# Designing a minibinder against a bacterial BRCT domain-containing protein

The target is a bacterial BRCT domain-containing protein.

Target sequence: MRKAYLLVHSETLGSRDQVKAVLNRLPEVLTWRYDLPHSFYILSEADAGTLARRIREESGNKGRFIVTEIASNKYGWLTPESWYLINQKRTKPKS

Starting binder sequence: GSGSEDSESGSNDKDLDVKGWTDEQRAALARFYALQDAFMVARAAGDKRRARRTRIALFRHMRSPEFKALFTDEELAETVADVRRKVAQ

Modelled complex:
């Protein structure tokens, strides 16, 4: 079952580009987007503990961050594509 | 103004087989969120006539073919239920 996660991190985990590279190497990460600094929306079938462990390992076993599944009780002002990813757990409409 | 790809947003470039959104799909999704936002703003301001107008327009949009095409039947039902809960607050 696909889950949408919010990743929030410090610079000690890496820069945006470094974290993008880490996420791109992880098979547990189906896709990602961002609209905010130091943050990523992540689609994964893994649980949060597994996803967090893999991110930390691929980032050199250091740095501060949290991965939390995005709950139904939420609101904000994001791009439509980010809301679609979070809510539908896919990047685009099915044809 | 900016679209979904401003300097503060980005997406996974590994998704190379996906063509991305058509303009029609983006417009339908963007209109949905704009109508929800307009409703929330009108309600917070106590503007009952504008809140009613935007609520009607929102539900009419959710019944449109271009909006329905963004979702499976199950996803559409869940989306409508979520909007009904927000409107009822």
């Amino acid at each position: 079952m696909r889950k949408a996660y919010l990743l929030v991190h410090s610079e000690t985990l890496g820069s945006r580009d470094q974290v993008k590279a880490v996420l791109n190497r992880l098979p547990e990460v189906l896709t990602w987007r961002y609209d905010l600094p130091h943050s990523f929306y992540i689609l994964s079938e893994a649980d949060a503990g597994t996803l967090a462990r893999r991110i930390r390992e691929e980032s050199g076993n250091k740095g501060r961050f949290i991965v939390t599944e995005i709950a139904s009780n939420k609101y904000g002002w994001l791009t439509p594509e980010s809301w679609y990813l979070i809510n539908q757990k896919r990047t685009k409409p099915k044809s | 103004g900016s679209g979904s790809e401003d300097s503060e947003s980005g997406s996974n470039d590994k998704d190379l087989d996906v063509k991305g959104w058509t303009d029609e799909q983006r417009a339908a999704l963007a209109r949905f969120y704009a109508l929800q936002d307009a409703f929330m703003v009108a309600r917070a301001a106590g503007d009952k006539r504008r809140a009613r107008r935007t609520r009607i327009a929102l539900f009419r949009h959710m019944r449109s073919p271009e909006f329905k095409a963004l979702f499976t039947d199950e996803e559409l039902a869940e989306t409508v239920a979520d909007v009904r809960r927000k409107v009822a607050q």

Everything said here about binding, structures and outcomes alike, comes from computed predictions rather than measurements.

## The binder's first and fourth helices

We begin with valine in place of the binder's Tyr33, which is predicted to be deleterious. This tyrosine, in the first helix, rests against the target's Pro80 and Trp83. Valine is shorter and less comfortable in a helix, and either could matter, but the edited complex is too uncertain to tell.

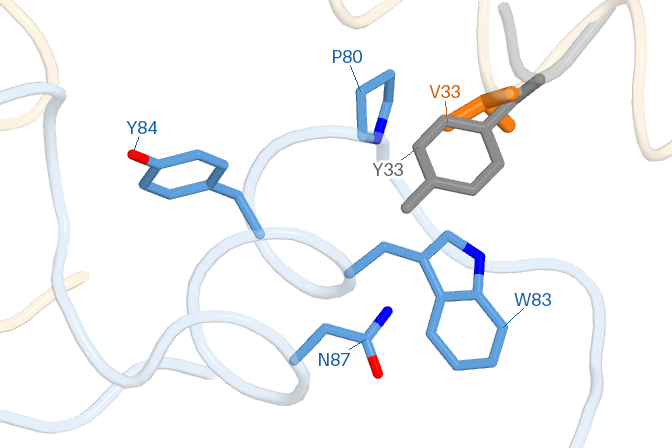
Valine in place of Tyr33 near target Pro80 and Trp83, with the old side chain gray, the new one orange and target residues blue. In every panel, a dashed line is a polar contact in that particular model; the text follows the consensus of the predictions, so the two can differ.

Isoleucine in place of Glu75, in the binder's fourth helix, is also predicted to be deleterious. The glutamate lies against the target's Gln88 and forms a salt bridge with its Arg90. No reliable arrangement emerges for the variant, but a hydrocarbon side chain cannot supply that charge pairing. We keep the starting design.

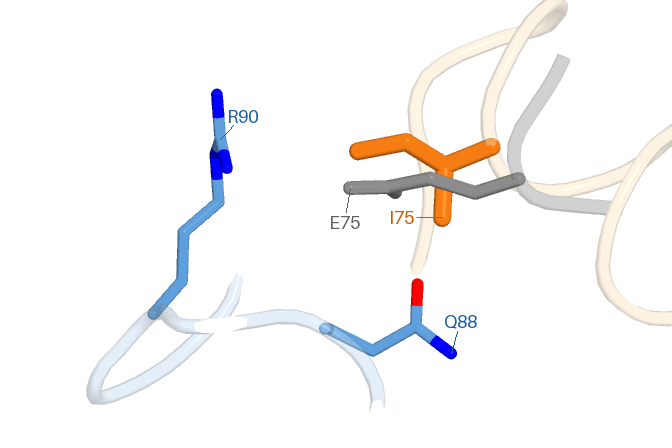
Isoleucine in place of Glu75, with target Gln88 and Arg90.

## The binder's strand and the loop after it

The next round combines aspartate in place of Leu16 with leucine in place of Trp21, and the predicted effect is strongly beneficial. Binder Leu16 has no consistent partner, whereas aspartate hydrogen-bonds to target Thr31. Binder Trp21 spreads over target Glu81, Tyr84, Lys92 and Pro93 and bonds to the Thr91 backbone; leucine retains only Tyr84.

The binder also shifts, giving up the backbone bond from its Gly10 to target Tyr34 while its Asp6 and Ser7 reach target Arg16 and Arg33, respectively. Perhaps the smaller, more polar loop lets the strand settle better, though neither edit can be credited alone. This becomes the current lead.

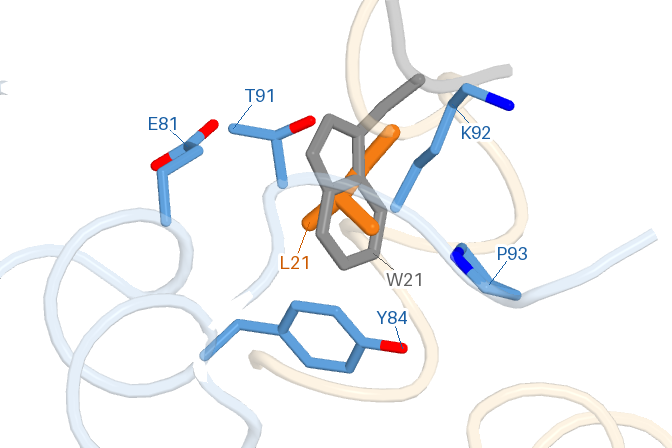
Leucine in place of Trp21, with target Glu81, Tyr84, Thr91, Lys92 and Pro93.

Phenylalanine in place of Glu8, on the binder's strand, is predicted to be deleterious. Glutamate pairs with the target's Lys20, lies against Trp32 and Tyr34, and bonds to Tyr34 through both side chain and backbone. Phenylalanine keeps only the backbone bond and packing with Tyr34. Despite its aromatic neighbors, this site appears to want a polar, charged tip.

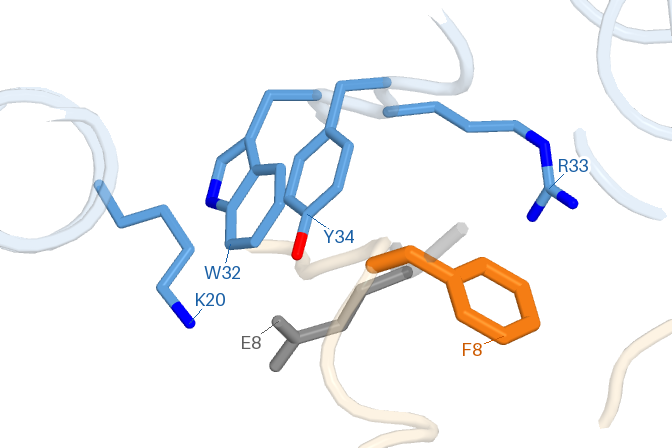
Phenylalanine in place of Glu8, with target Lys20, Trp32 and Tyr34.

Now we try tyrosine in place of Glu8 together with serine in place of Phe71. The prediction is strongly deleterious, and the binder cannot be placed with confidence. Tyrosine lacks the charge for target Lys20, and serine lacks the ring that binder Phe71 lays against target Gln88. Either loss could contribute.

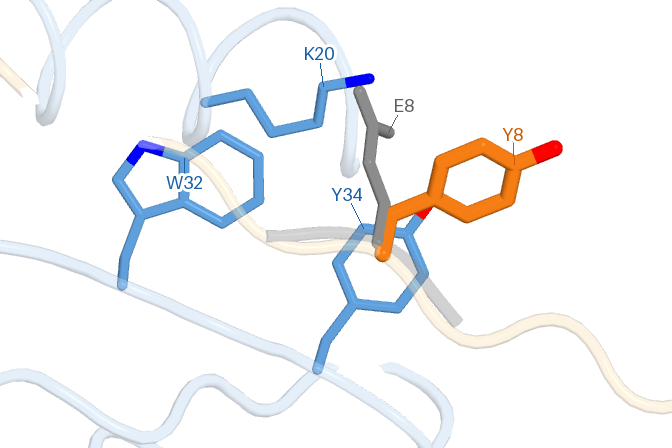
Tyrosine in place of Glu8, with target Lys20, Trp32 and Tyr34.

Glutamate in place of both Ser7 and Ser9 is predicted to be neutral. The binder's serines hydrogen-bond to target Arg33, and the glutamates form salt bridges with it instead. However, binder Glu7 also comes close to target Glu81, and that repulsion may offset any gain. The current lead keeps its serines.

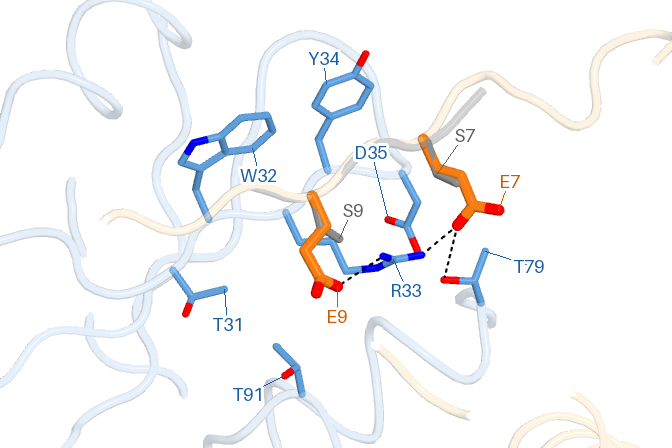
Glutamate in place of Ser7 and Ser9, with target Arg33, Asp35, Thr79 and Thr91.

With serine in place of Asp13 and glutamate in place of Lys14, the predicted effect is beneficial. Binder position 13 gives up a salt bridge to target Arg2, but keeps its backbone bond to target Leu30 and now nestles against that residue. Neither side chain at position 14 holds a lasting contact.

Meanwhile, binder Asp16 takes over Arg2, and binder Ser11 bonds to target Thr31. The loop may simply be better organized this way, although the edits' separate shares are unknown. Both enter the current lead.

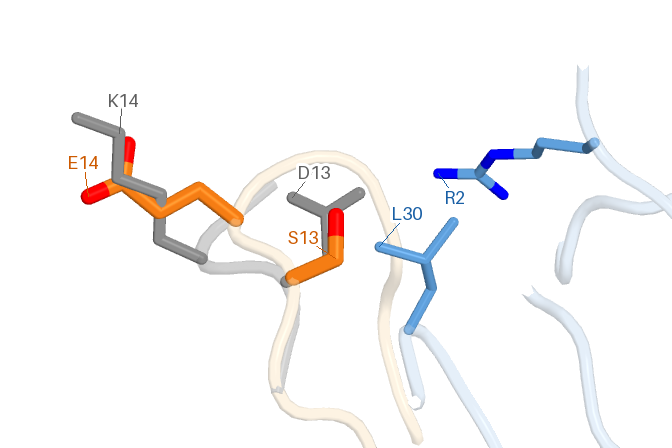
Serine in place of Asp13 and glutamate in place of Lys14, with target Arg2 and Leu30.

## The helices facing target residues 80 to 90

Valine in place of Thr79, in the binder's fourth helix, is predicted to be neutral. The two side chains have similar shapes and neither engages the target consistently, so the hydroxyl seems to matter little. We leave the threonine.

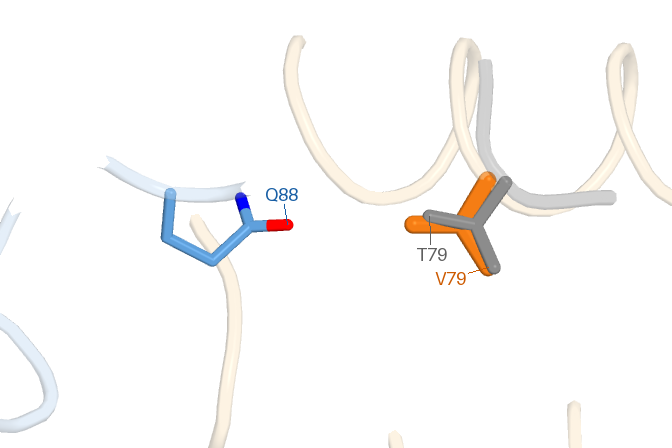
Valine in place of Thr79, with target Gln88.

Methionine in place of Phe71, with proline in place of Glu75, is predicted to be strongly deleterious. Methionine still touches target Gln88. Proline touches it too, but loses the glutamate's hydrogen bond to Gln88 and its salt bridge to target Arg90. Proline can also disturb a helix, so position 75 is a plausible culprit, though methionine is not tested alone.

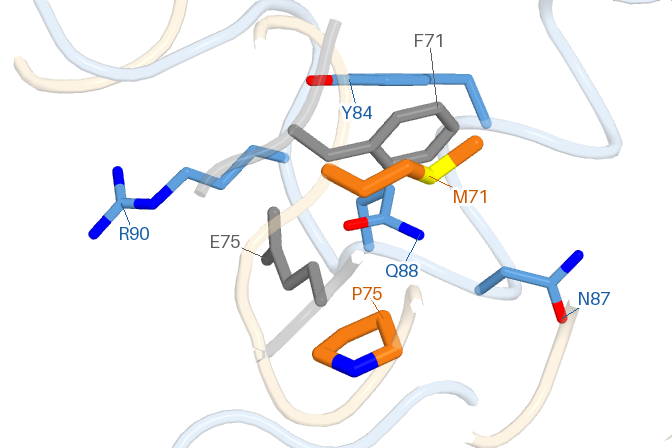
Methionine in place of Phe71 and proline in place of Glu75, with target Gln88 and Arg90.

This round pairs isoleucine in place of Leu29 with arginine in place of Glu75, and the predicted result is again strongly deleterious. Isoleucine preserves the first helix's contacts with target Pro80 and Tyr84. Arginine loses the bonds to target Gln88 and Arg90 and brings a positive charge near target Lys89. Charge reversal is the likelier cause, since this patch is already basic.

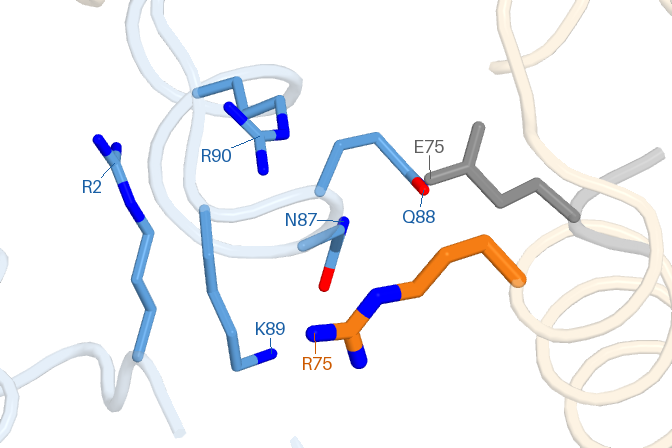
Arginine in place of Glu75, with target Gln88, Lys89 and Arg90.

A deleterious effect is predicted for glutamate in place of Arg26. From the binder's first helix, arginine lies along target Pro80 and forms a salt bridge with target Glu81. The replacement loses Pro80 and sets acid beside acid, presumably turning attraction into repulsion.

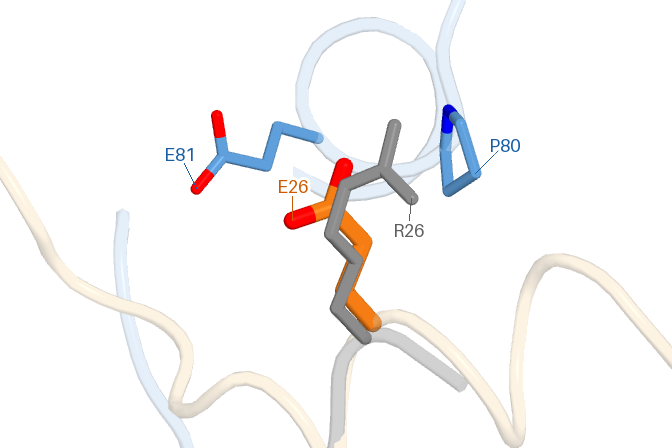
Glutamate in place of Arg26, with target Pro80 and Glu81.

## The strand pairing

Asparagine in place of Gly10, together with tryptophan in place of Ser11, is predicted to be strongly deleterious. In the current lead, the binder's glycine makes a backbone bond to target Trp32, and its serine bonds to target Thr31 and the Leu30 backbone. After the edits, asparagine pairs with target Tyr34 instead, and tryptophan lies among target Arg33, Glu81, Leu85 and Thr91.

The strand has slid, breaking the links from binder Ser7 to target Arg33 and from binder Glu8 to target Lys20. The larger side chains probably cannot fit the previous alignment, and their new contacts do not seem to compensate.

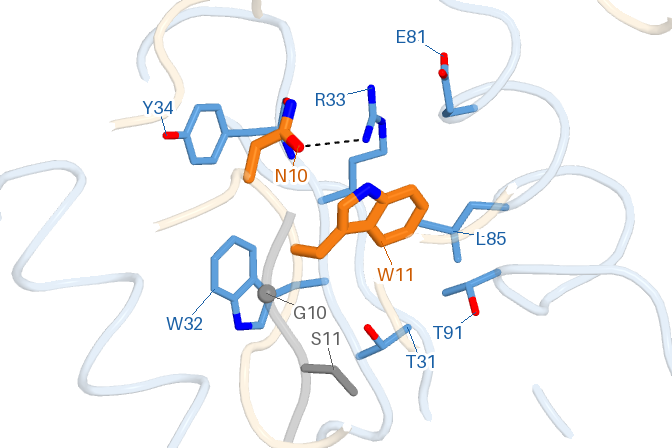
Asparagine in place of Gly10 and tryptophan in place of Ser11, with the old binder laid onto the new pose beside target Thr31, Trp32, Arg33 and Tyr34.

Next come aspartate in place of Glu8 and serine in place of Asn12, a combination predicted to be deleterious. Aspartate keeps the salt bridge to target Lys20 but loses the side-chain bond to target Tyr34. Binder Asn12 bonds to the target backbone at Leu23, Leu26, Val29 and Leu30; serine holds only Leu26 and Val29. Neighboring binder residues lose hydrogen bonds too, suggesting that reach matters at one or both positions.

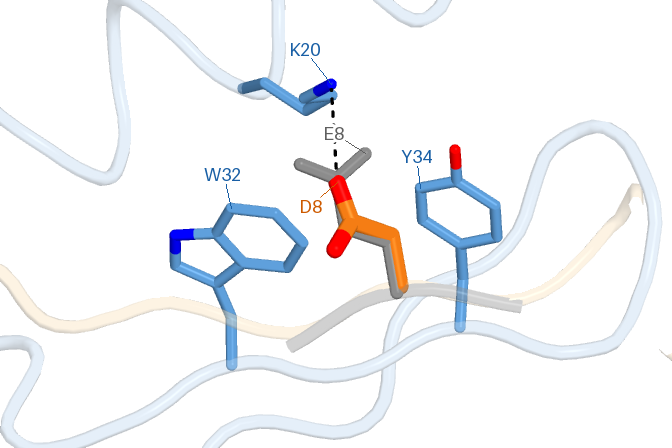
Aspartate in place of Glu8, with target Lys20, Trp32 and Tyr34.

## The helical face, from target Tyr75 to Arg90

For serine in place of Phe71 with tyrosine in place of Glu75, the prediction is strongly deleterious. Serine exchanges packing against target Gln88 for a hydrogen bond. Tyrosine leans on target Asn87 and Gln88 but cannot form the salt bridge with Arg90. Farther off, binder Asp37 loses its bond to target Trp77. The missing acid may again matter, though both edits could contribute.

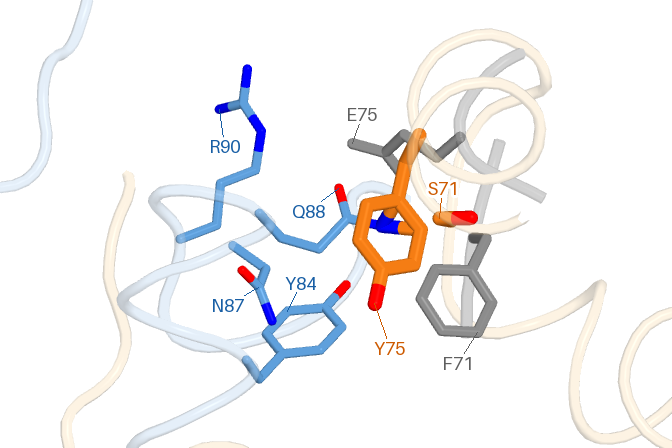
Serine in place of Phe71 and tyrosine in place of Glu75, with target Asn87, Gln88 and Arg90.

Lysine in place of Tyr33 is predicted to be beneficial. In the current lead, the binder's tyrosine touches target Trp83 and bonds to target Asn87. Lysine gives these up and bonds to the backbone of target Gly76. Binder Asp37 gains a bond to target Tyr75, while binder Leu29 leaves target Pro80.

So the ring is dispensable. A long, flexible side chain with a hydrogen-bond donor seems to suit this spot, offering what valine could not. Lysine joins the current lead.

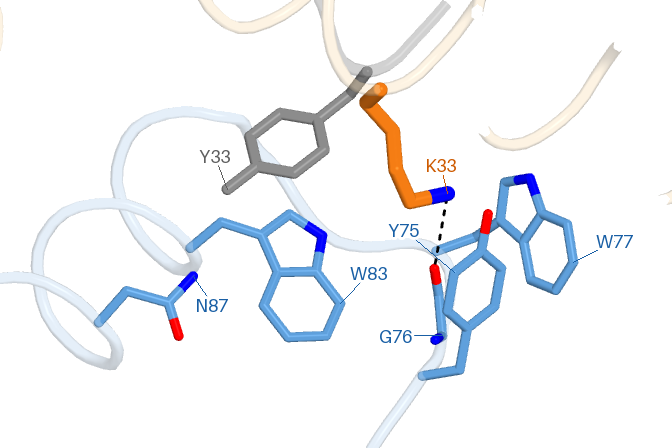
Lysine in place of Tyr33, with target Tyr75, Gly76, Trp77, Trp83 and Asn87.

Asparagine in place of Asp37, alongside histidine in place of Leu70, is predicted to be strongly deleterious. Binder Asp37 hydrogen-bonds to target Tyr75 and Trp77. Binder Leu70, in the third helix, sits against target Tyr84, with its backbone bonding to Tyr84 and Arg90. A weaker acceptor or a more polar packing residue could each hurt, but the modelled complex is too doubtful to distinguish them.

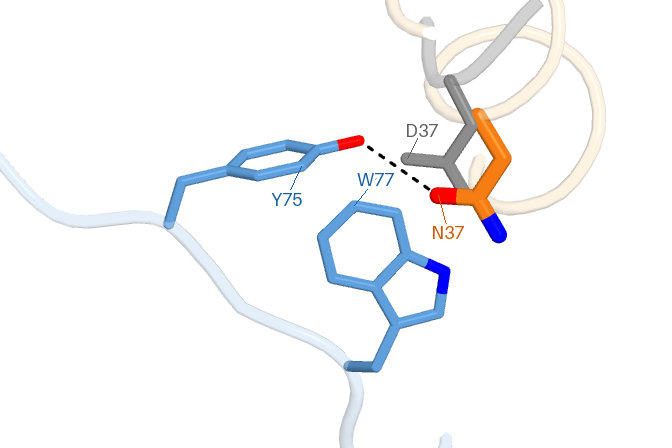
Asparagine in place of Asp37, with target Tyr75 and Trp77.

## The loop's anchors and the first helix

We turn to aspartate in place of Asn12 and leucine in place of Gln36, which together are predicted to be deleterious. Leucine makes fuller contact with target Tyr75, which the binder's glutamine only grazes. Aspartate still touches target Asn24 but loses the asparagine's bonds to the target backbone, and binder Ser11 and Ser13 lose bonds as well. A likely reason is that an amide can donate hydrogen bonds to backbone carbonyls, whereas a carboxylate cannot.

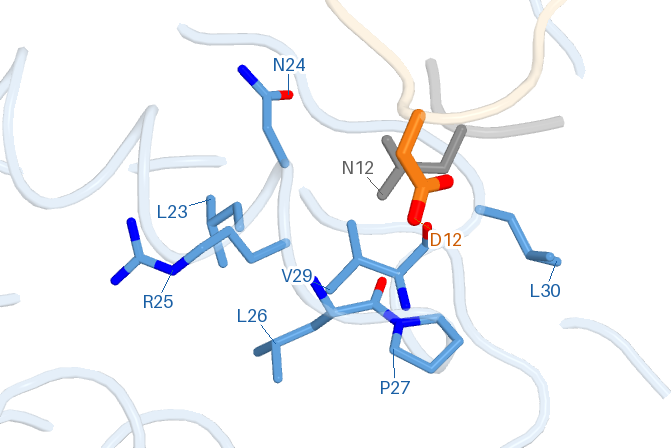
Aspartate in place of Asn12, with target Leu23, Asn24, Leu26, Val29 and Leu30.

Alanine in place of Asp16, with arginine in place of Asp17, is predicted to be strongly deleterious. Binder Asp16 pairs with target Arg2 and bonds to target Thr31, while alanine only brushes the surface. Binder Asp17 pairs with target Lys92 and bonds through its backbone to target Thr91, while arginine finds no stable partner. The loop apparently needs negative charge between these basic residues.

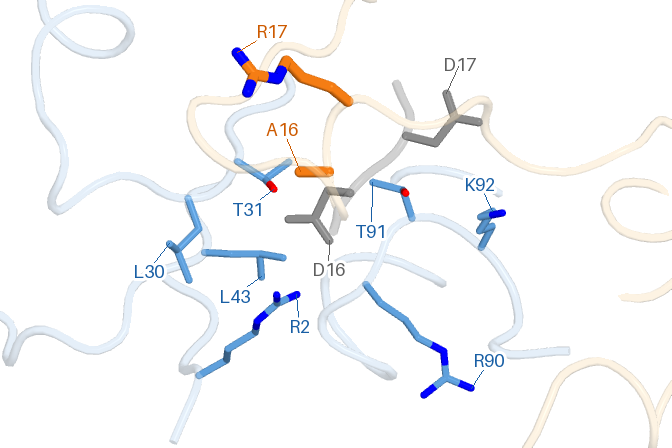
Alanine in place of Asp16 and arginine in place of Asp17, with target Arg2, Thr31, Thr91 and Lys92.

## What this target wants

The best design overall carries Ser13, Glu14, Asp16, Leu21 and Lys33. It is predicted to be much better than the start, with a confidently modelled interface.

Final binder sequence: GSGSEDSESGSNSEDDDVKGLTDEQRAALARFKALQDAFMVARAAGDKRRARRTRIALFRHMRSPEFKALFTDEELAETVADVRRKVAQ

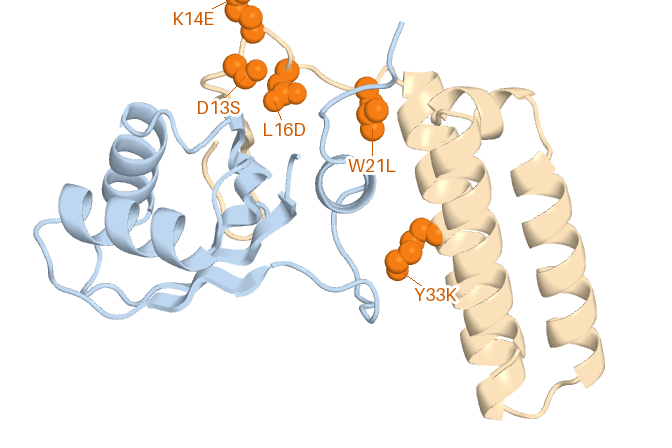
The whole final complex, with the target pale blue, the binder pale orange and side chains that differ from the start as orange spheres.

The predictions favor a binder strand aligned along target Leu30 to Tyr34. On the binder, that means glutamate at position 8 for target Lys20 and Tyr34, small residues at 10 and 11, and asparagine at 12 to bond with the target backbone. In the following loop, they favor serine at 13 and aspartates at 16 and 17, facing target Arg2 and Lys92.

On the helical face, they favor complementary charges: binder Arg26 for target Glu81, and binder Glu75 for target Arg90. Binder Lys33 and Asp37 supply hydrogen bonds to target residues 75 to 77. Binder Leu21, Leu29 and Leu70 provide nonpolar cover for target Tyr84, and binder Phe71 does so for target Gln88. Many of these preferences come from paired edits, so their individual weights remain uncertain.

The predictions argue against aromatic rings at binder position 8, bulk at 10 and 11, valine at 33, reversed charge at 26, and removing the acid at 75. Extra acids at 7 and 9, or valine at 79, bring no predicted benefit.